Biochemist: What is the target, and where is the site?

Structural biologist: It is a HotDog domain of mouse acyl-coenzyme A thioesterase 11. The site spans a helix, a strand and nearby loops. All structures and binding outcomes here are computed, not measured.

Biochemist: The target sequence is: NPTEVQMSQLVLPCHTNHRGELSIGQLLKWIDTTACLSAERHAGCPCVTASMDDIYFDHTISVGQVVNIKAKVNRAFNSSMEVGIQVVSEDLCSEKQWSVCKALATFVAHREL

Our starting antibody Fv is: VH: QVQLVQSGAEVKKPGASVKVSCKASGYTSTDYYMHWVRQAPGQGLEWMGYIDFNNGDTKYAQNFQDRVTMTRDTSISTAYMELSRLRSDDTAVYYCARGYGIGLQNNVFGYWGQGTTVTVSS VL: DIVMSQSPSSLSASVGDRVTITCKSSQSLYDSDDELNLLAWYQQKPGKSPKLLIYWAKYRFSGVPDRFSGSGSGTDFTLTISSLQPEDFATYYCQQSYRGFTFGQGTKLEIK

Computed backbone of the complex, before any changes:
Amino acid sequence: NPTEVQMSQLVLPCHTNHRGELSIGQLLKWIDTTACLSAERHAGCPCVTASMDDIYFDHTISVGQVVNIKAKVNRAFNSSMEVGIQVVSEDLCSEKQWSVCKALATFVAHREL
Amino acid sequence: QVQLVQSGAEVKKPGASVKVSCKASGYTSTDYYMHWVRQAPGQGLEWMGYIDFNNGDTKYAQNFQDRVTMTRDTSISTAYMELSRLRSDDTAVYYCARGYGIGLQNNVFGYWGQGTTVTVSS
Amino acid sequence: DIVMSQSPSSLSASVGDRVTITCKSSQSLYDSDDELNLLAWYQQKPGKSPKLLIYWAKYRFSGVPDRFSGSGSGTDFTLTISSLQPEDFATYYCQQSYRGFTFGQGTKLEIK
Repeated sequence: NPTEVQMSQLVLPCHTNHRGELSIGQLLKWIDTTACLSAERHAGCPCVTASMDDIYFDHTISVGQVVNIKAKVNRAFNSSMEVGIQVVSEDLCSEKQWSVCKALATFVAHREL
Repeated sequence: QVQLVQSGAEVKKPGASVKVSCKASGYTSTDYYMHWVRQAPGQGLEWMGYIDFNNGDTKYAQNFQDRVTMTRDTSISTAYMELSRLRSDDTAVYYCARGYGIGLQNNVFGYWGQGTTVTVSS
Repeated sequence: DIVMSQSPSSLSASVGDRVTITCKSSQSLYDSDDELNLLAWYQQKPGKSPKLLIYWAKYRFSGVPDRFSGSGSGTDFTLTISSLQPEDFATYYCQQSYRGFTFGQGTKLEIK
């Protein structure tokens, strides 16, 4: 899929809440950034987030884990796109991976100036 | 699909107790909170408390603390809310509501039961 | 306790109208630990249980039509219905989950 974008982020203490778990707000910022890049790859122009739906987390994410975010355009319309997002966490020490969440976002292409 | 099915309507006299059940289906995990919310006739929504279905820990709203007891039976996926020393202003529809997901998502009421009408009259 | 105030208490609007409902909290609902505004919106039709529409101020719950959107931060929040439909006749509640759980008093929307 030519619109597919993947982002990997190491979770550091500055990304976490006081329990050592990745802040949900920080994860959502990374998700939005990755999804926006996928939409822009499709549209060939800047895009903005119109909505983000169906966010459901199966697992928390801890310091030292790697978050892998994959985004791709599922459907496209005249100026809008539905972007599917999948988040996988990886523990480098144990080499285990698990699915953290799936989400859907809608992006709208901006008209060039 | 997540479904929450509550016990039937109750008519009680002042001073009695009522126990409402909420049977959950469509999922197998016990990692969710079950919240209870009531609504008096013509009034808004009032949160009563929750029970952590996994370990049985509870948190009650301050004004119900001395009269409410929430329990669960994991073997039949059922939560219970008991309100004692009933008075006429306890007449309301009582809802169970499950947390949407884990962590902070347990504080988002994603799924609701159909409601149980409790009428308290002399 | 955190007090939640909705405005207006009731309104009438026509099919196709854009409707906005506001919700103000007595304290900020921004959770710096998880970087989220802990505010949800529910819809309740007469004789029915509430349905979740929006959580964490702006995220739409599964199956909710895209004409519903949420915005705001801190103490001031807005629910918007971009093009009102006949099935949107209902009462709408905001709810904070920052400290305890408190609902606004509700906004009754009547469609003409």

Numbering is sequential along each chain. Antibody residues are marked heavy or light, and the rest are the target's.

Light L36, in CDR-L1, rests against helix residues I24 and G25. Can light L36I be regarded as beneficial?

Structural biologist: No, it is predicted to be inconsequential. Isoleucine keeps only the I24 contact, which apparently suits either aliphatic shape. We change the baseline only for an improvement.

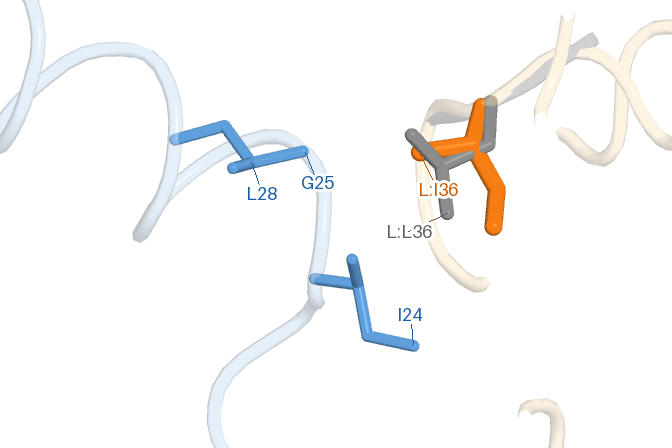
Light L36I beside I24, G25 and L28, with the old side chain gray, the new one orange and target residues blue. The close-ups each come from a single predicted structure, whose polar contacts are dashed; a bond that most other predictions lack is treated as absent in the text.

Biochemist: Heavy Q105, in CDR-H3, touches F57 and hydrogen-bonds to its backbone. True or false: heavy Q105G and the baseline bind about equally?

Structural biologist: True, as modelled. Glycine makes no lasting contact, so the glutamine seems dispensable, though a new salt bridge from light D34 to R19 may compensate.

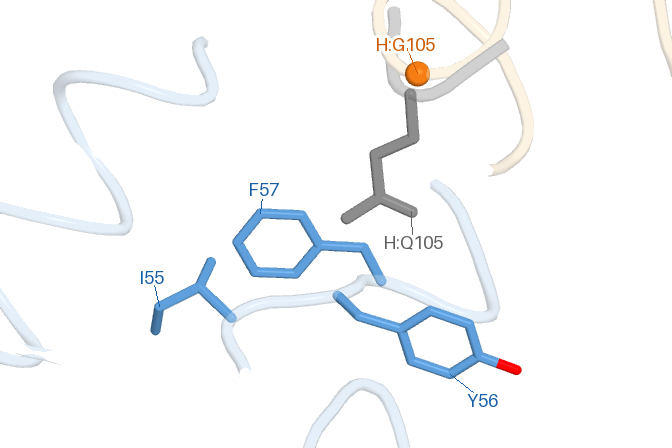
Heavy Q105G with I55, Y56 and F57.

Biochemist: Light L36Q + light R60H replaces the leucine against I24 and G25, and the CDR-L2 arginine salt-bridged to strand residue D53. Is it affinity-enhancing, affinity-reducing or neutral?

Structural biologist: Strongly affinity-reducing, by prediction. No reliable bound arrangement emerges, so contacts cannot explain it, and neither mutation can be singled out.

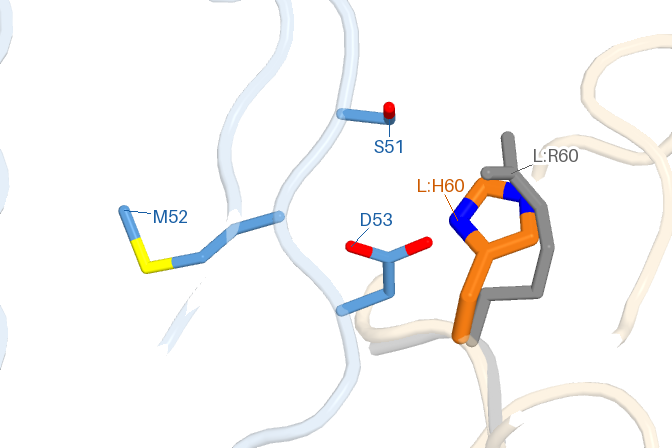
Light R60H with S51, M52 and D53.

Biochemist: Light D34, in CDR-L1, hydrogen-bonds to N17 and the backbones of I24 and G25. Does light D34N reduce binding?

Structural biologist: Yes, predicted binding falls. Asparagine keeps the N17 and G25 bonds but loses the I24 bond, and light R60 loses D53. A negative charge probably suits the exposed backbone amides at the start of this helix.

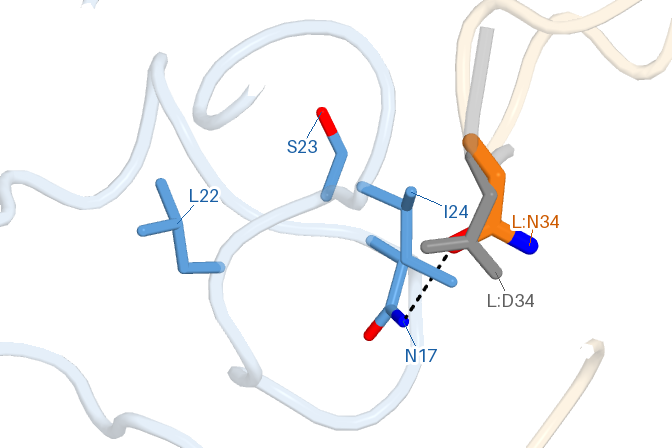
Light D34N with N17, L22, S23 and I24.

Biochemist: Light R60L removes the arginine paired with D53. Is it an upgrade?

Structural biologist: No, a predicted downgrade. Leucine touches D53 and makes backbone hydrogen bonds with M52 and D54, but the salt bridge goes. A greasy side chain may be a poor neighbour for that carboxylate.

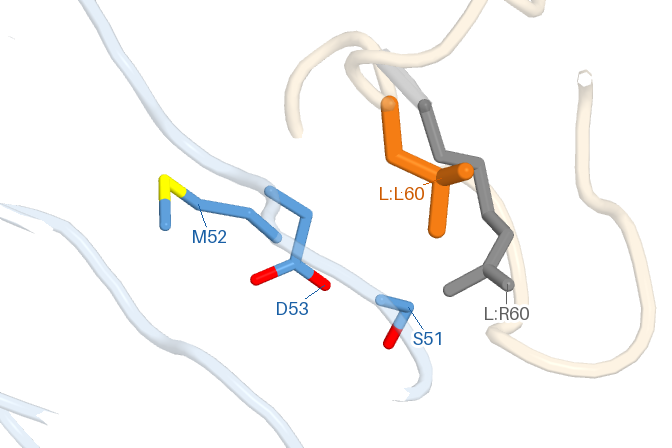
Light R60L with S51, M52 and D53.

Biochemist: Light D33, in CDR-L1, touches N17 and hydrogen-bonds to both the side chain and backbone of H18. With light D33E, does the antibody hold on differently?

Structural biologist: Its modelled hold probably weakens. Glutamate still meets H18 and its backbone, but loses the side-chain bond and N17. It may be too long for this loop.

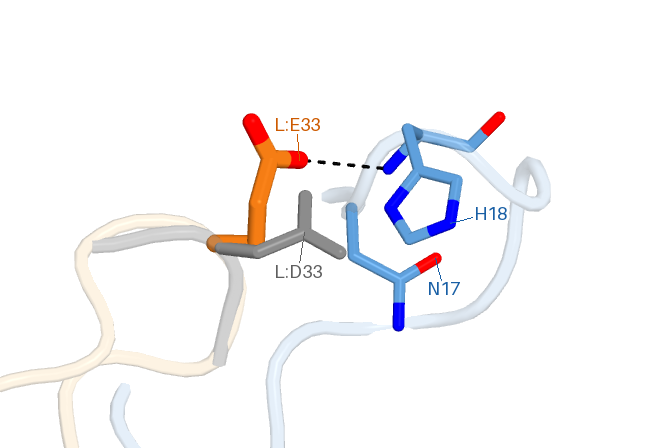
Light D33E with N17 and H18.

Biochemist: Light R60N also replaces the arginine that bridges to D53. Is that beneficial?

Structural biologist: No, the computed effect is negligible. Asparagine touches D53 and makes a backbone bond with M52, while light D66 gains a bond to S51. The salt bridge thus looks replaceable, perhaps more readily by a polar residue than by leucine.

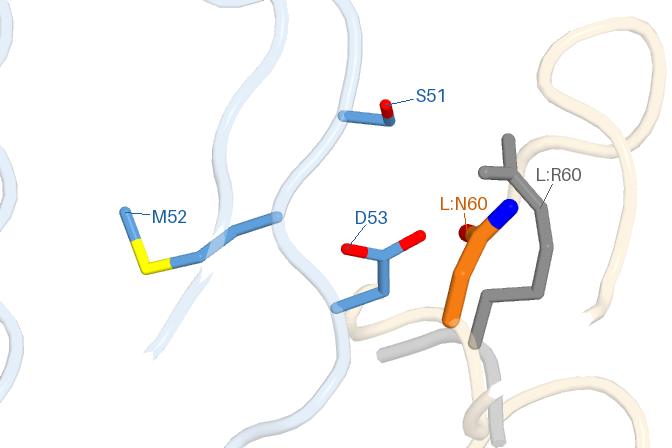
Light R60N with S51, M52 and D53.

Biochemist: Heavy G101, in CDR-H3, only grazes Y56. Suppose I claim heavy G101I binds about as well as the baseline. True or false?

Structural biologist: Probably false; the prediction leans worse. Isoleucine reaches F57, but heavy L104 loses I24 and light L36 loses G25. The added bulk may shift neighbouring loops.

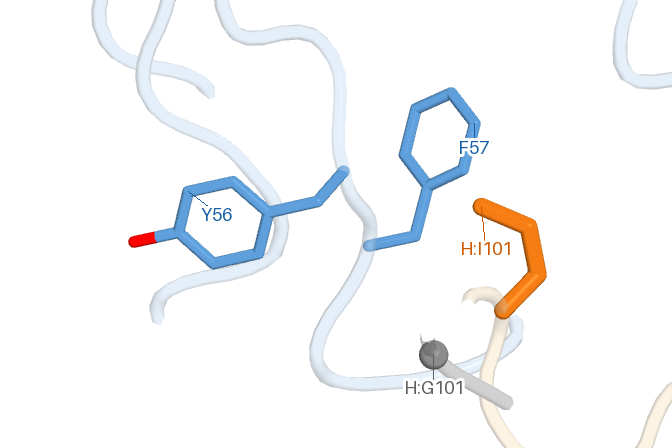
Heavy G101I with Y56 and F57.

Biochemist: Light F61, in CDR-L2, just brushes D54. How would you classify light F61Y?

Structural biologist: Probably affinity-reducing, as computed. Tyrosine is equally peripheral, so its own contacts offer no explanation. Elsewhere, light W56 loses L28 and light Y59 loses M52, which might matter.

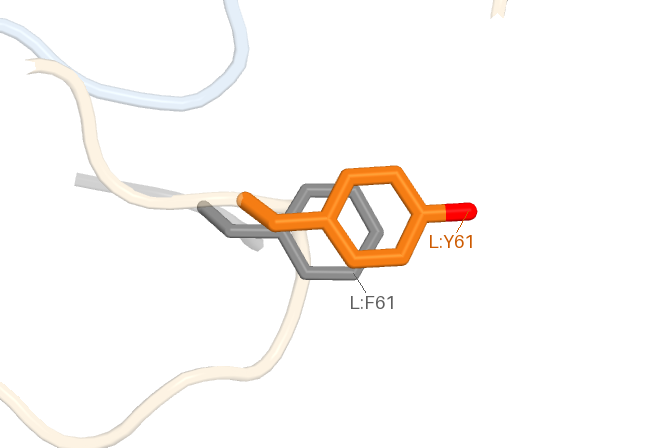
Light F61Y, with no target residue near enough to draw.

Biochemist: Light E35, in CDR-L1, hydrogen-bonds to S23, lies against G25 and forms a salt bridge with K29. Does light E35Q reduce binding?

Structural biologist: No, predicted binding rises slightly, and this becomes the baseline. Glutamine keeps S23 and G25 and hydrogen-bonds to K29. A neutral amide may satisfy the same partners while shedding water more easily.

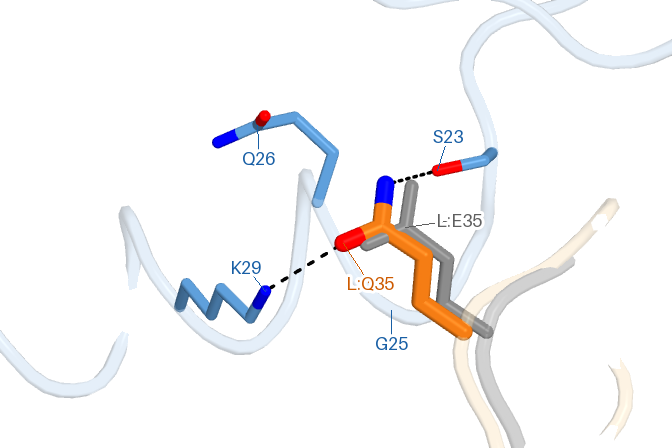
Light E35Q with S23, G25, Q26 and K29.

Biochemist: In CDR-H3, heavy Y100G + heavy Q105G removes a tyrosine that touches Y56 and bonds to the I55 backbone, plus the glutamine on F57. Is this step an upgrade?

Structural biologist: No, a computed downgrade. Heavy G100 has no stable contact, heavy G105 only skims R19 and I24, and neighbouring residues release H59 and I24. Heavy Q105G alone is neutral on the earlier baseline, so losing the tyrosine is the likelier cause.

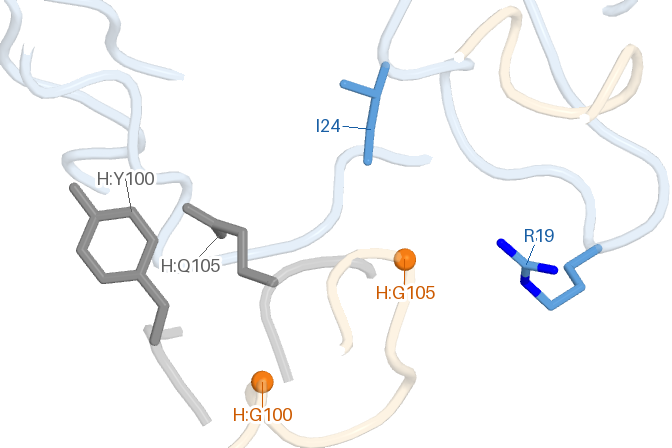
Heavy Y100G + heavy Q105G near R19 and I24, with the old binder laid onto the new pose.

Biochemist: Light D33T + light R60Y replaces the aspartate on N17 and H18, and the arginine now contacting S51 and D53. Does the hold change?

Structural biologist: Yes, it is predicted to weaken greatly. The antibody cannot be placed with confidence, leaving the cause and each mutation's share unresolved.

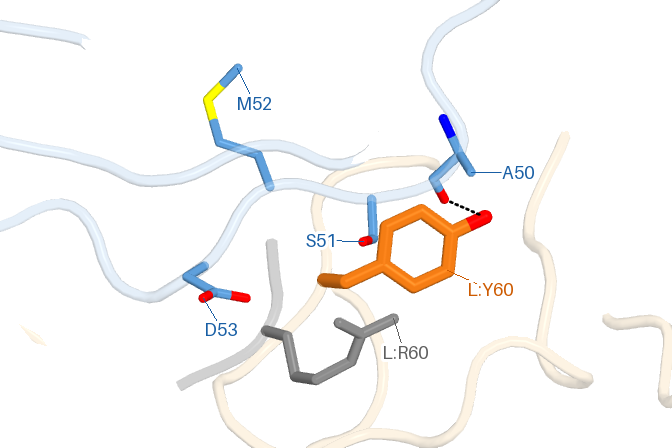
Light R60Y with A50, S51, M52 and D53.

Biochemist: Heavy G103, in CDR-H3, has no consistent target contact. Can heavy G103Y be regarded as beneficial?

Structural biologist: Yes, it is predicted to help, and it joins the baseline. Tyrosine hydrogen-bonds to N17 and lies against R19 and I24. Its ring likely covers unused surface while its hydroxyl suits the polar surroundings.

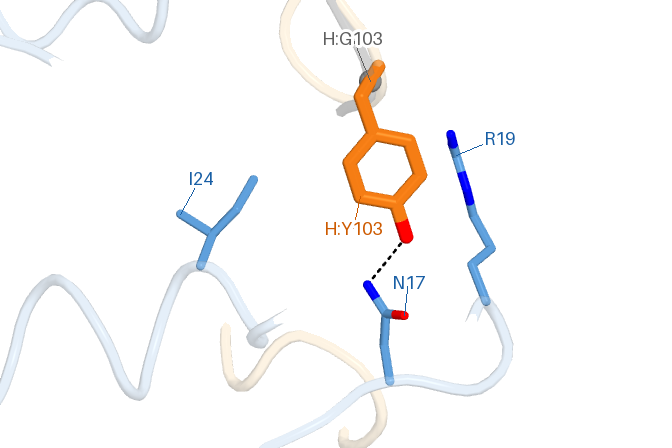
Heavy G103Y with N17, R19 and I24.

Biochemist: Light Q35 bonds to S23 and K29 and touches G25. True or false: light Q35D leaves binding about equal?

Structural biologist: False; modelled binding is worse. Aspartate keeps G25 and forms a salt bridge with K29, but loses S23. Since both glutamate and glutamine reach S23, length seems more valuable here than charge.

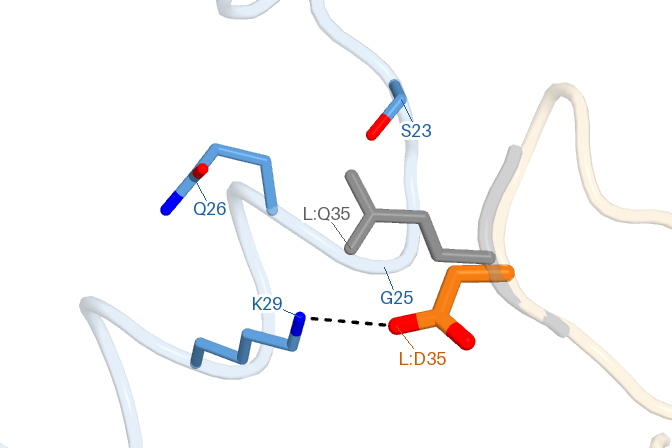
Light Q35D with S23, G25, Q26 and K29.

Biochemist: Heavy N54D + light D34H changes a CDR-H2 residue with no regular target partner, and the aspartate bonded to N17, I24 and G25. How do you classify it?

Structural biologist: Severely affinity-reducing, in the prediction. There is no trustworthy complex to inspect. Losing the acid at the helix start is a plausible cause, given light D34N, but this step isolates neither mutation.

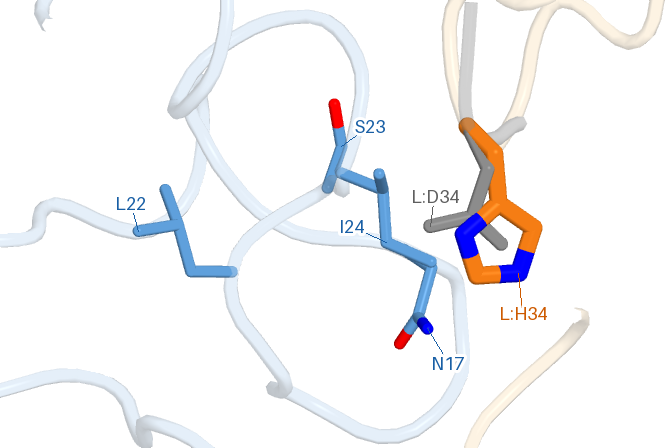
Light D34H with N17, L22, S23 and I24.

Biochemist: Heavy Y100L + light L36I replaces the tyrosine on Y56 and the I55 backbone, and the leucine on I24. Does that reduce binding?

Structural biologist: Yes, computed binding drops. Heavy L100 makes only a backbone hydrogen bond to Y56, while light I36 keeps I24. Light L36I alone is neutral in the starting design, which points tentatively to the missing aromatic ring.

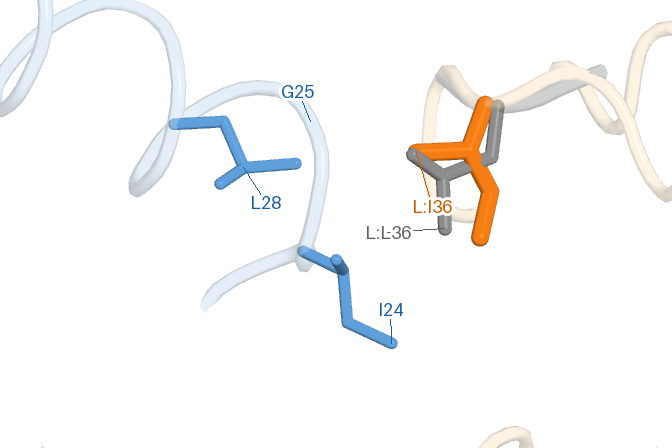
Light L36I with I24, G25 and L28.

Biochemist: Heavy Q105L + light D34E changes the glutamine on F57 and the aspartate bonded to N17, I24 and G25. Is it an upgrade?

Structural biologist: Yes, a predicted upgrade, and both are kept. Heavy L105 nestles against Y56 and F57. Light E34 preserves the aspartate's bonds and also presses against I24, although heavy Y100 loses its I55 bond. Leucine plausibly suits the aromatic patch and glutamate retains the useful charge, but their contributions cannot be separated.

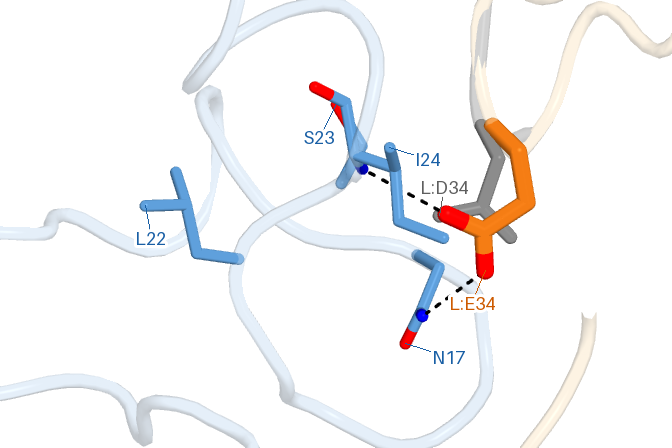
Light D34E with N17, L22, S23 and I24.

Biochemist: Which design is best overall?

Structural biologist: The one carrying heavy G103Y + heavy Q105L + light D34E + light E35Q. It is predicted to bind far better than the start, with a confidently modelled interface.

Its sequences are: VH: QVQLVQSGAEVKKPGASVKVSCKASGYTSTDYYMHWVRQAPGQGLEWMGYIDFNNGDTKYAQNFQDRVTMTRDTSISTAYMELSRLRSDDTAVYYCARGYGIYLLNNVFGYWGQGTTVTVSS VL: DIVMSQSPSSLSASVGDRVTITCKSSQSLYDSDEQLNLLAWYQQKPGKSPKLLIYWAKYRFSGVPDRFSGSGSGTDFTLTISSLQPEDFATYYCQQSYRGFTFGQGTKLEIK

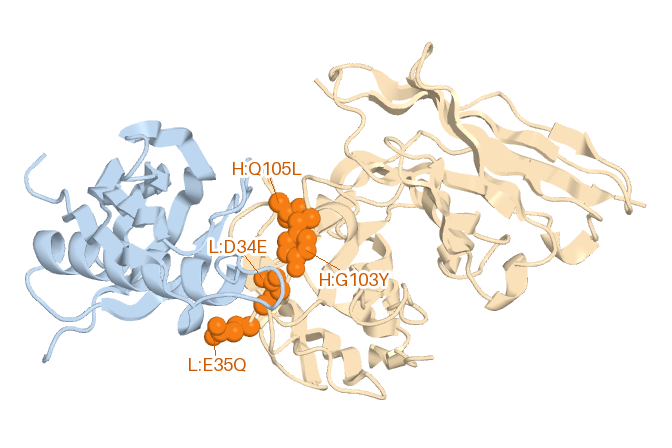
The final complex, with the target pale blue, the binder pale orange and side chains that differ from the start as orange spheres.

Biochemist: So what does this target want from a binder?

Structural biologist: The predictions favor hydrophobic cover over I24, Y56 and F57, supplied by heavy Y100, heavy I102, heavy Y103, heavy L104 and heavy L105, along with light L36 and light W56.

Beside that, they favor well-fitted polar groups: a short aspartate at light 33 for H18, an acid at light 34 for N17 and the helix start, and glutamine at light 35 to span S23 and K29. Facing D53, light 60 does about equally well with arginine or asparagine.

They disfavor removing the ring at heavy 100, neutralizing light 34, shortening light 35 and putting leucine at light 60. Extra bulk at heavy 101, light 33 or light 61 is probably best avoided too.